The target was a DUF4279 domain-containing protein from Bacteroidales.

Target sequence: MKKYIYNLQISCSAEEQLDEVSKLLRIEPTKRIGNIWCLEVEETESDEYFDFVDYFLSILEGKFALLELIGVAKSDINIWFLYQYEGQCNIEFSANDLKLLGTSGVRLCISCWPSG

Starting minibinder sequence: NTLEDLEELFEEVDDDNTITVNGVTVTKDGNTLTVKDSSELEYLKVTYFDVELEDDGEEVTVPAARITFKDEDGEIELSLFATADGEMYYRVR

The two are predicted to dock like this:
Amino acid sequence: MKKYIYNLQISCSAEEQLDEVSKLLRIEPTKRIGNIWCLEVEETESDEYFDFVDYFLSILEGKFALLELIGVAKSDINIWFLYQYEGQCNIEFSANDLKLLGTSGVRLCISCWPSG
Amino acid sequence: NTLEDLEELFEEVDDDNTITVNGVTVTKDGNTLTVKDSSELEYLKVTYFDVELEDDGEEVTVPAARITFKDEDGEIELSLFATADGEMYYRVR
Repeated sequence: MKKYIYNLQISCSAEEQLDEVSKLLRIEPTKRIGNIWCLEVEETESDEYFDFVDYFLSILEGKFALLELIGVAKSDINIWFLYQYEGQCNIEFSANDLKLLGTSGVRLCISCWPSG
Repeated sequence: NTLEDLEELFEEVDDDNTITVNGVTVTKDGNTLTVKDSSELEYLKVTYFDVELEDDGEEVTVPAARITFKDEDGEIELSLFATADGEMYYRVR
């Protein structure tokens, strides 16, 4: 069964920042990849539509100044879409999500790769 | 078609595999696309697909991406691919 993988990734420069990020956001990462704080959501093709952009940005809402105080800049924050495709894959983003991304300054990263 | 044919029809990206089209900034690094400055768009669509080519007589598969941007002035299509050496090529329609 193919899986859609959505990540909020925050690249920290020191290990202590990972715990500080968890405290500020009031959520624990699902994994830590070196100094990257990662909240991963997996969905299958049978699951309902998940607006991952809105979800992750809502977690960050009102927190950017606090994150900057502990040394996490907006450029350290990335929202990821990860998918392994057969043949091709198509991903569309709504005007609302694009506006949220653009005004926040958080990068949208899309990484899709072929099966095989 | 050969990989050289495709490289001749596309333009090479000069600046850290980053291109700005109608105010939208796109970077391609391997299979990863990074998109910035999207607030004026009505939608953005990304299509990943494989292109089968010939390189030195061998069949190769090159992953490519097509990004379609729509704002209130119109629609733009940006096609991207990267070579095995990491050089990125693009074409705007």

All structures and binding effects described here were predicted by computation, and none was measured.

## Mutant 1

Putting glutamate in place of the binder's Lys36, lysine in place of Tyr48 and serine in place of Phe49 impaired predicted binding relative to the starting design, the first baseline. No reliable pose emerged. Lys36 had rested against the target's Arg107, while Phe49 only grazed the surface. Tyr48 had packed against the target's Tyr85, Cys89, Ile110 and Cys112, so a charge in that largely nonpolar patch was a plausible, unisolated cause.

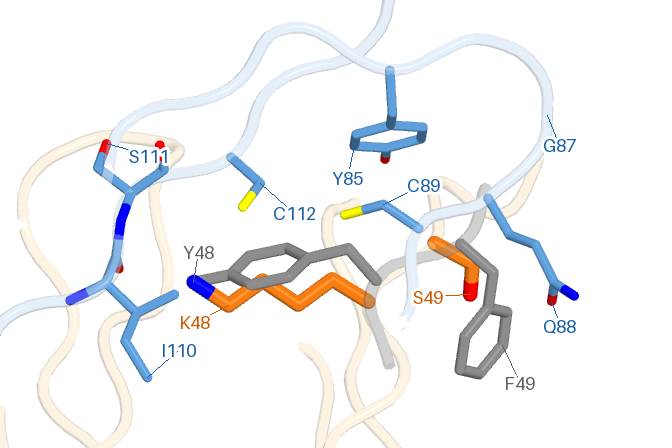
Lysine in place of Tyr48 and serine in place of Phe49, overlaid on the earlier pose near target Tyr85, Gln88 and Cys89, with old side chains gray, new ones orange and target residues blue. The close-ups each come from a single predicted structure, whose polar contacts are dashed; some don't hold up in repeat predictions, and the text doesn't count them.

## Mutant 2

With lysine in place of Leu33, methionine in place of Glu42 and lysine in place of Leu44, predicted binding suffered badly, and the pose became uncertain. The original residues had made backbone hydrogen bonds to the target's Ile110, Ala95 and Phe93, respectively. Leu44 had also packed against the target's Phe93 and Leu98, hydrophobic neighbours that probably suited lysine poorly.

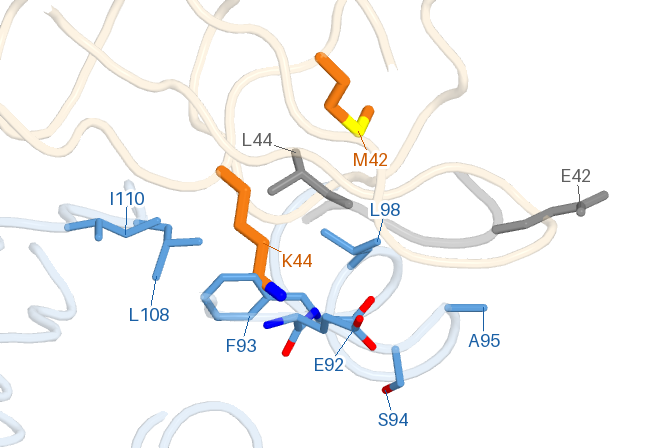
Lysine in place of Leu44 and methionine in place of Glu42, overlaid on the earlier pose near target Phe93, Ala95 and Leu98.

## Mutant 3

Compared with the baseline, the mutant with phenylalanine in place of Thr32 was predicted to bind far more weakly. Threonine had touched the target's Trp80 and hydrogen-bonded to its Ser111. Phenylalanine, much bulkier and lacking a hydroxyl, may not have fitted there, and the complex could not be placed reliably.

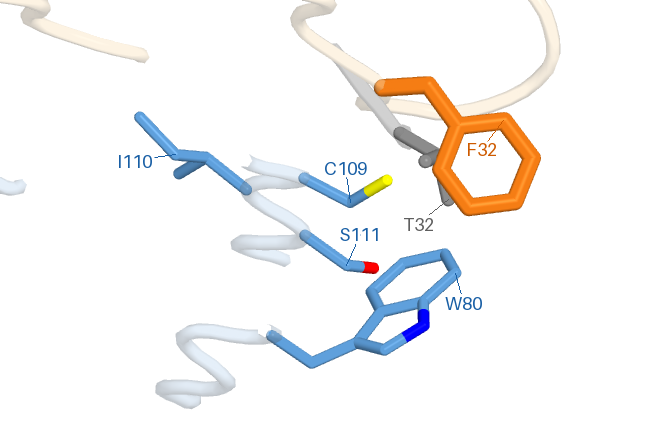
Phenylalanine in place of Thr32, beside target Trp80 and Ser111.

## Mutant 4

Alanine in place of Val46, phenylalanine in place of Tyr48 and proline in place of Ile76 were together predicted to be very detrimental. No dependable pose remained. Val46 had paired with the backbone of the target's Ile91, and Tyr48 had hydrogen-bonded to the backbone of its Ile110, probably through the hydroxyl that phenylalanine lacks. Ile76 had no lasting target contact, but proline could have disrupted its strand.

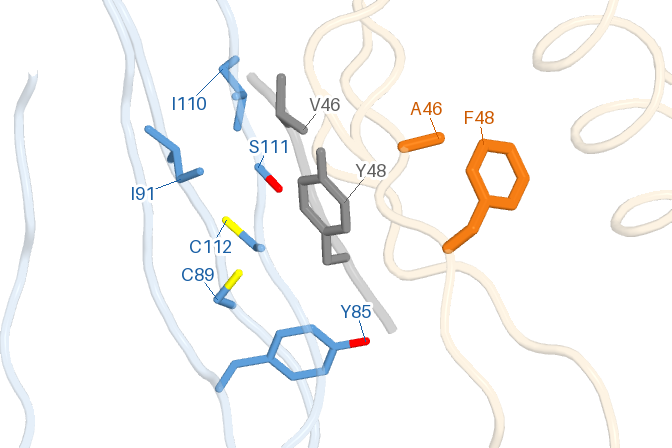
Phenylalanine in place of Tyr48 and alanine in place of Val46, overlaid on the earlier pose near target Tyr85, Ile91 and Ile110.

## Mutant 5

Introducing phenylalanine in place of Asn31, tryptophan in place of Phe49 and alanine in place of Asp50 weakened modelled binding and left the pose unresolved. Asn31 had lain against the target's Trp113. Alanine could not reproduce Asp50's side-chain chemistry where it had hydrogen-bonded to the target's Tyr85, though either larger ring might also have contributed.

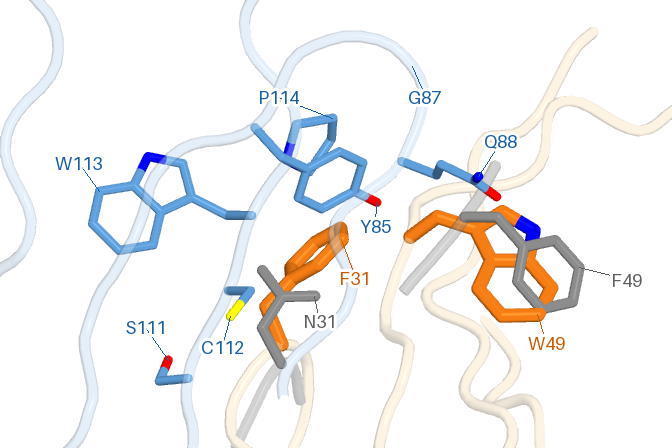
Phenylalanine in place of Asn31 and tryptophan in place of Phe49, overlaid on the earlier pose near target Tyr85, Gln88 and Trp113.

## Mutant 6

As for phenylalanine in place of Leu44 with histidine in place of Tyr48, computed binding fell sharply. This pair altered both the packing against the target's Phe93 and Leu98 and that around its Tyr85 and Cys89. Without a trustworthy pose, the contacts could not explain the loss or assign it to either substitution.

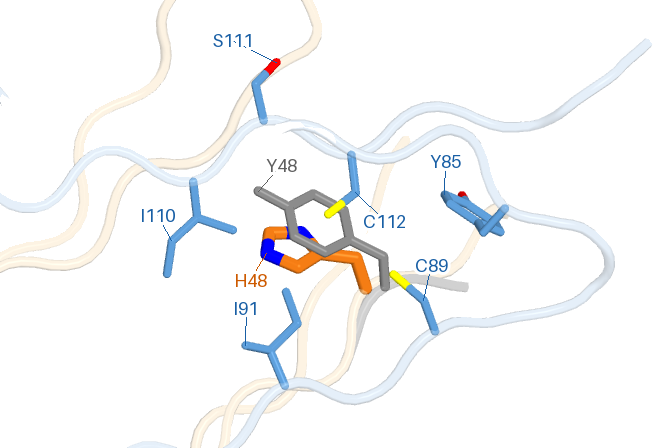
Histidine in place of Tyr48, overlaid on the earlier pose near target Tyr85, Cys89 and Cys112.

## Mutant 7

The mutant with leucine in place of Glu42 and the baseline were predicted to bind about equally. Glutamate had made a backbone hydrogen bond to the target's Ala95, whereas leucine held no persistent contact. That bond was apparently dispensable, and the baseline was kept.

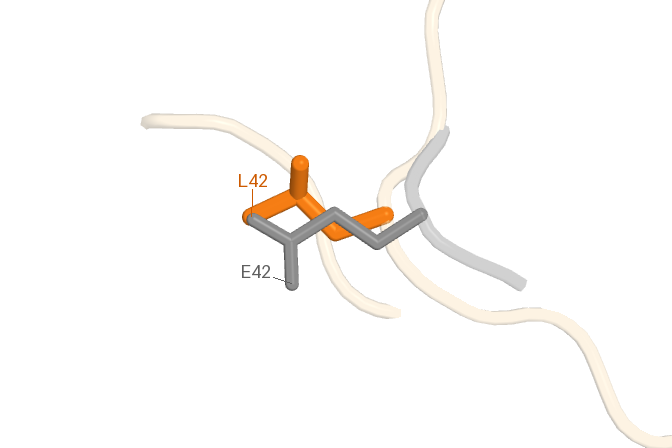
Leucine in place of Glu42, with the old binder overlaid on the new pose and no target residue close enough to draw.

## Mutant 8

Asparagine in place of Ser39 together with leucine in place of Lys45 was likely, by prediction, to harm binding greatly. No credible pose was found. Ser39 had sat against the target's Gly102, and Lys45 against its Asn90 and Glu92. Crowding near the glycine, or loss of a positive charge beside the glutamate, could have been responsible.

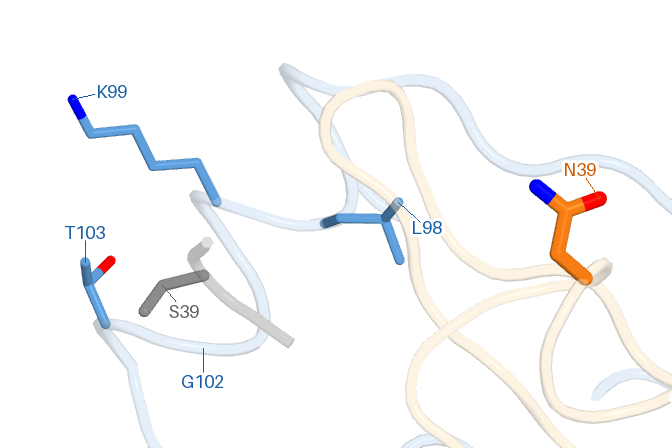
Asparagine in place of Ser39, overlaid on the earlier pose near target Leu98, Gly102 and Thr103.

## Mutant 9

Putting asparagine in place of Asp37 and histidine in place of Tyr48 improved predicted binding, and this mutant became the baseline. The pose shifted. Asp37 had made no stable contact, but Asn37 paired with the backbone of the target's Leu108. The binder's Leu33 switched its backbone partner from the target's Ile110 to Cys112, suggesting that its strand had slid along the target. The binder's Thr32 lost its hold on target Trp80 and Ser111, while Asn31 reached target Pro114.

His48 kept tyrosine's backbone bond to the target's Cys89 and its packing on Tyr85, Cys89 and Cys112, gave up Ile110, and hydrogen-bonded to Tyr85. The same histidine had appeared in mutant 6, so its effect seemed to depend on the accompanying substitution.

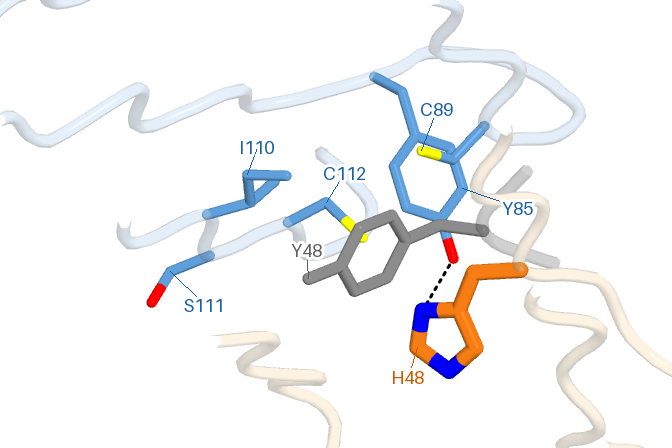
Histidine in place of Tyr48, among target Tyr85, Cys89, Ile110 and Cys112.

## Mutant 10

With tryptophan in place of His48, predicted binding suffered severely against the new baseline, and the pose was no longer well defined. The double ring was probably too large for the space among the target's Tyr85, Cys89 and Cys112, and may have lost histidine's hydrogen bond to Tyr85.

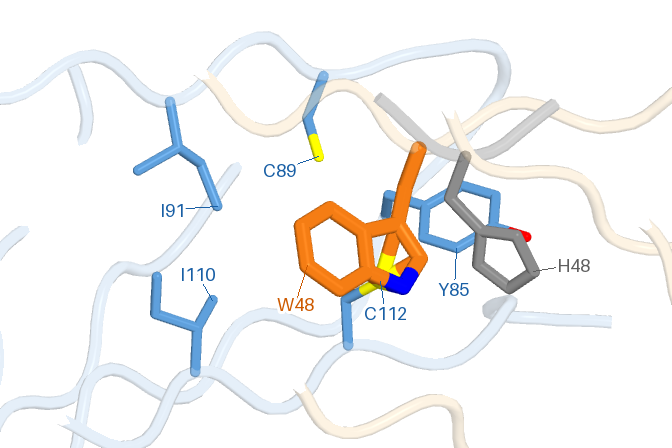
Tryptophan in place of His48, near target Tyr85, Cys89 and Cys112.

## Mutant 11

Set against the baseline, the mutant with asparagine in place of Thr32 bound more weakly in the model. Both residues only brushed the target's Ser111, Cys112 and Trp113. The binder's Lys45 gained contact with target Glu92, but Thr34 lost its hydrogen bond to target Ser111. Asparagine favors strands less than β-branched threonine does, which may have loosened this stretch.

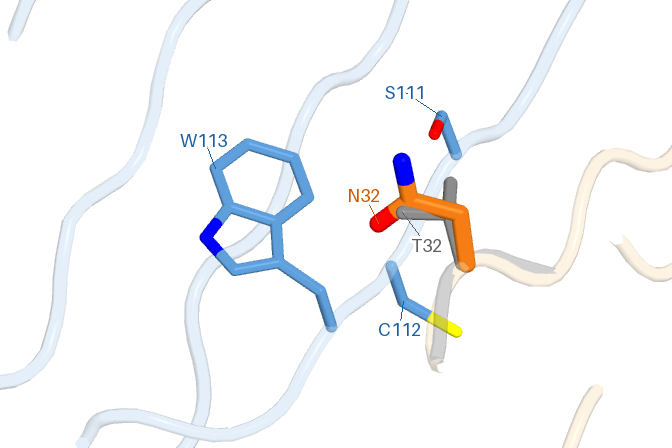
Asparagine in place of Thr32, beside target Ser111, Cys112 and Trp113.

## Mutant 12

Alanine in place of Leu41 plus tyrosine in place of Phe49 was expected to be strongly detrimental, and gave no reliable pose. Leu41 had only skimmed the target's Leu98 and Lys99, and Phe49 had packed against its Gln88. These modest contacts did not explain so large a loss.

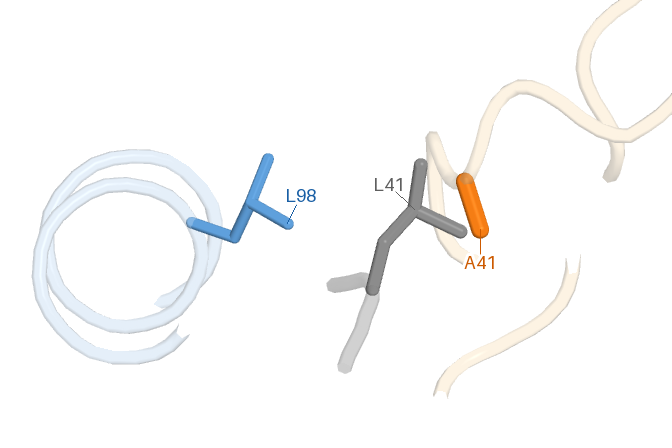
Alanine in place of Leu41, overlaid on the earlier pose near target Leu98.

## Mutant 13

Serine in place of Asn31 did not move predicted binding appreciably, and the baseline stayed. Both small polar residues rested against the target's Pro114, so this loop contact apparently did not need the amide.

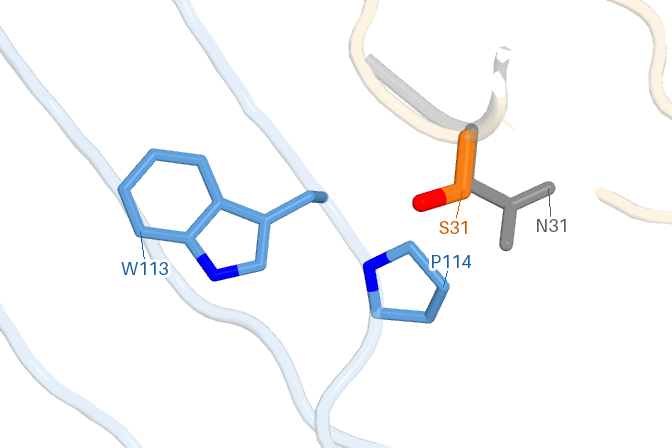
Serine in place of Asn31, beside target Trp113 and Pro114.

## Mutant 14

As for arginine in place of Glu40, computed binding improved, and the substitution was carried forward. Both residues packed against Gly102 on a target helix, so the contacts did not reveal why. Removing a negative charge from an acidic binder facing an acidic target may have eased repulsion.

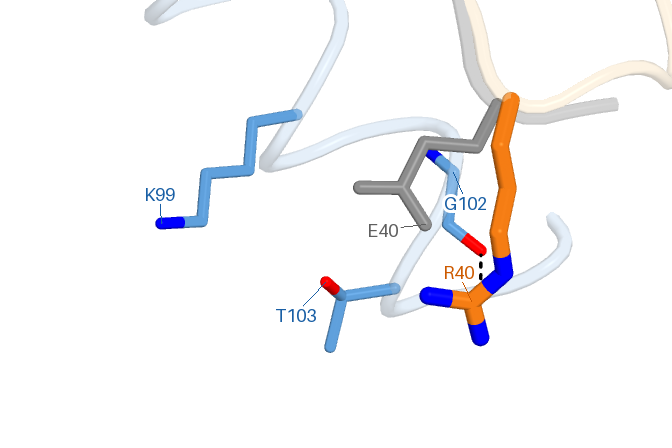
Arginine in place of Glu40, near target Lys99, Gly102 and Thr103.

## Mutant 15

The mutant with phenylalanine in place of Leu44 and histidine in place of Phe49 was predicted to bind more tightly than the baseline, and replaced it. Phe44 kept leucine's backbone bond to the target's Phe93 and its packing on Phe93 and Leu98, and also reached Leu108 and Ile110. His49 stayed against target Gln88. The binder's Thr47 gained contact with target Asn90, while Tyr43 lost target Glu92.

Fuller hydrophobic packing was a plausible but unisolated cause. Phe44 had also been in mutant 6, so it may have needed the shifted pose or the other substitutions.

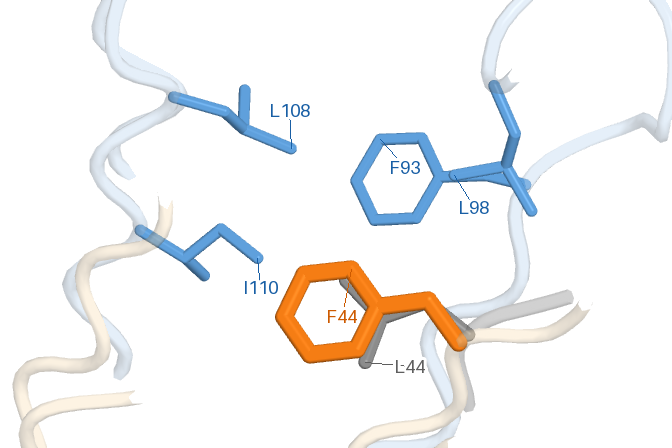
Phenylalanine in place of Leu44, among target Phe93, Leu98, Leu108 and Ile110.

## Mutant 16

Leucine in place of Lys28, aspartate in place of Asn31 and valine in place of Thr32 were jointly predicted to be beneficial, and all were kept. Position 28 still had no lasting target contact, Asp31 remained against the target's Pro114, and Val32 only grazed its Cys112 and Trp113. The contacts did not explain the gain, although valine preserved threonine's compact, strand-favoring shape.

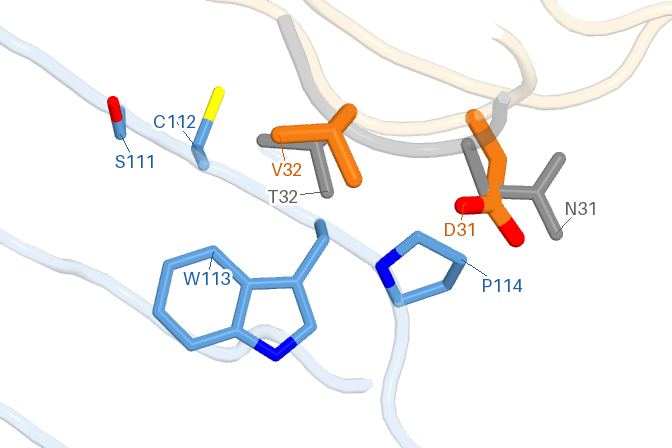
Aspartate in place of Asn31 and valine in place of Thr32, near target Cys112, Trp113 and Pro114.

## What the predictions favored

Mutant 16 was the best design overall, with a confidently modelled interface and far better predicted binding than the start. It carried Leu28, Asp31, Val32, Asn37, Arg40, Phe44, His48 and His49.

Final sequence: NTLEDLEELFEEVDDDNTITVNGVTVTLDGDVLTVKNSSRLEYFKVTHHDVELEDDGEEVTVPAARITFKDEDGEIELSLFATADGEMYYRVR

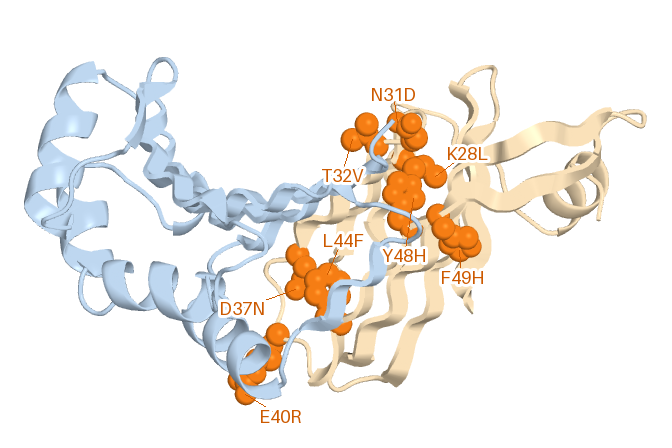
The whole final complex, with the target pale blue, the binder pale orange and side chains that differ from the start as orange spheres.

The predictions favored a binder that paired its strands with the target's. Binder Leu33, Val35 and Asn37 made backbone bonds to target Cys112, Ile110 and Leu108, while binder Phe44, Val46 and His48 did so with target Phe93, Ile91 and Cys89.

In the final pose, the favored side chains were a large hydrophobic one at binder position 44, against target Phe93, Leu98, Leu108 and Ile110, and a compact polar ring at 48, beside target Tyr85 and Cys112. Position 32 suited a small β-branched residue, position 40 preferred arginine to glutamate, and position 31 tolerated several small polar residues. The binder's Thr34 hydrogen-bonded to target Ser111, and its Lys45 lay against target Glu92.

The clearest substitutions to avoid were phenylalanine or asparagine at 32 and tryptophan at 48. Lysine at 33, 44 or 48, proline at 76, and removal of Leu41 or Lys45 also accompanied weaker predicted binding, but only in combinations, so they remained suspects.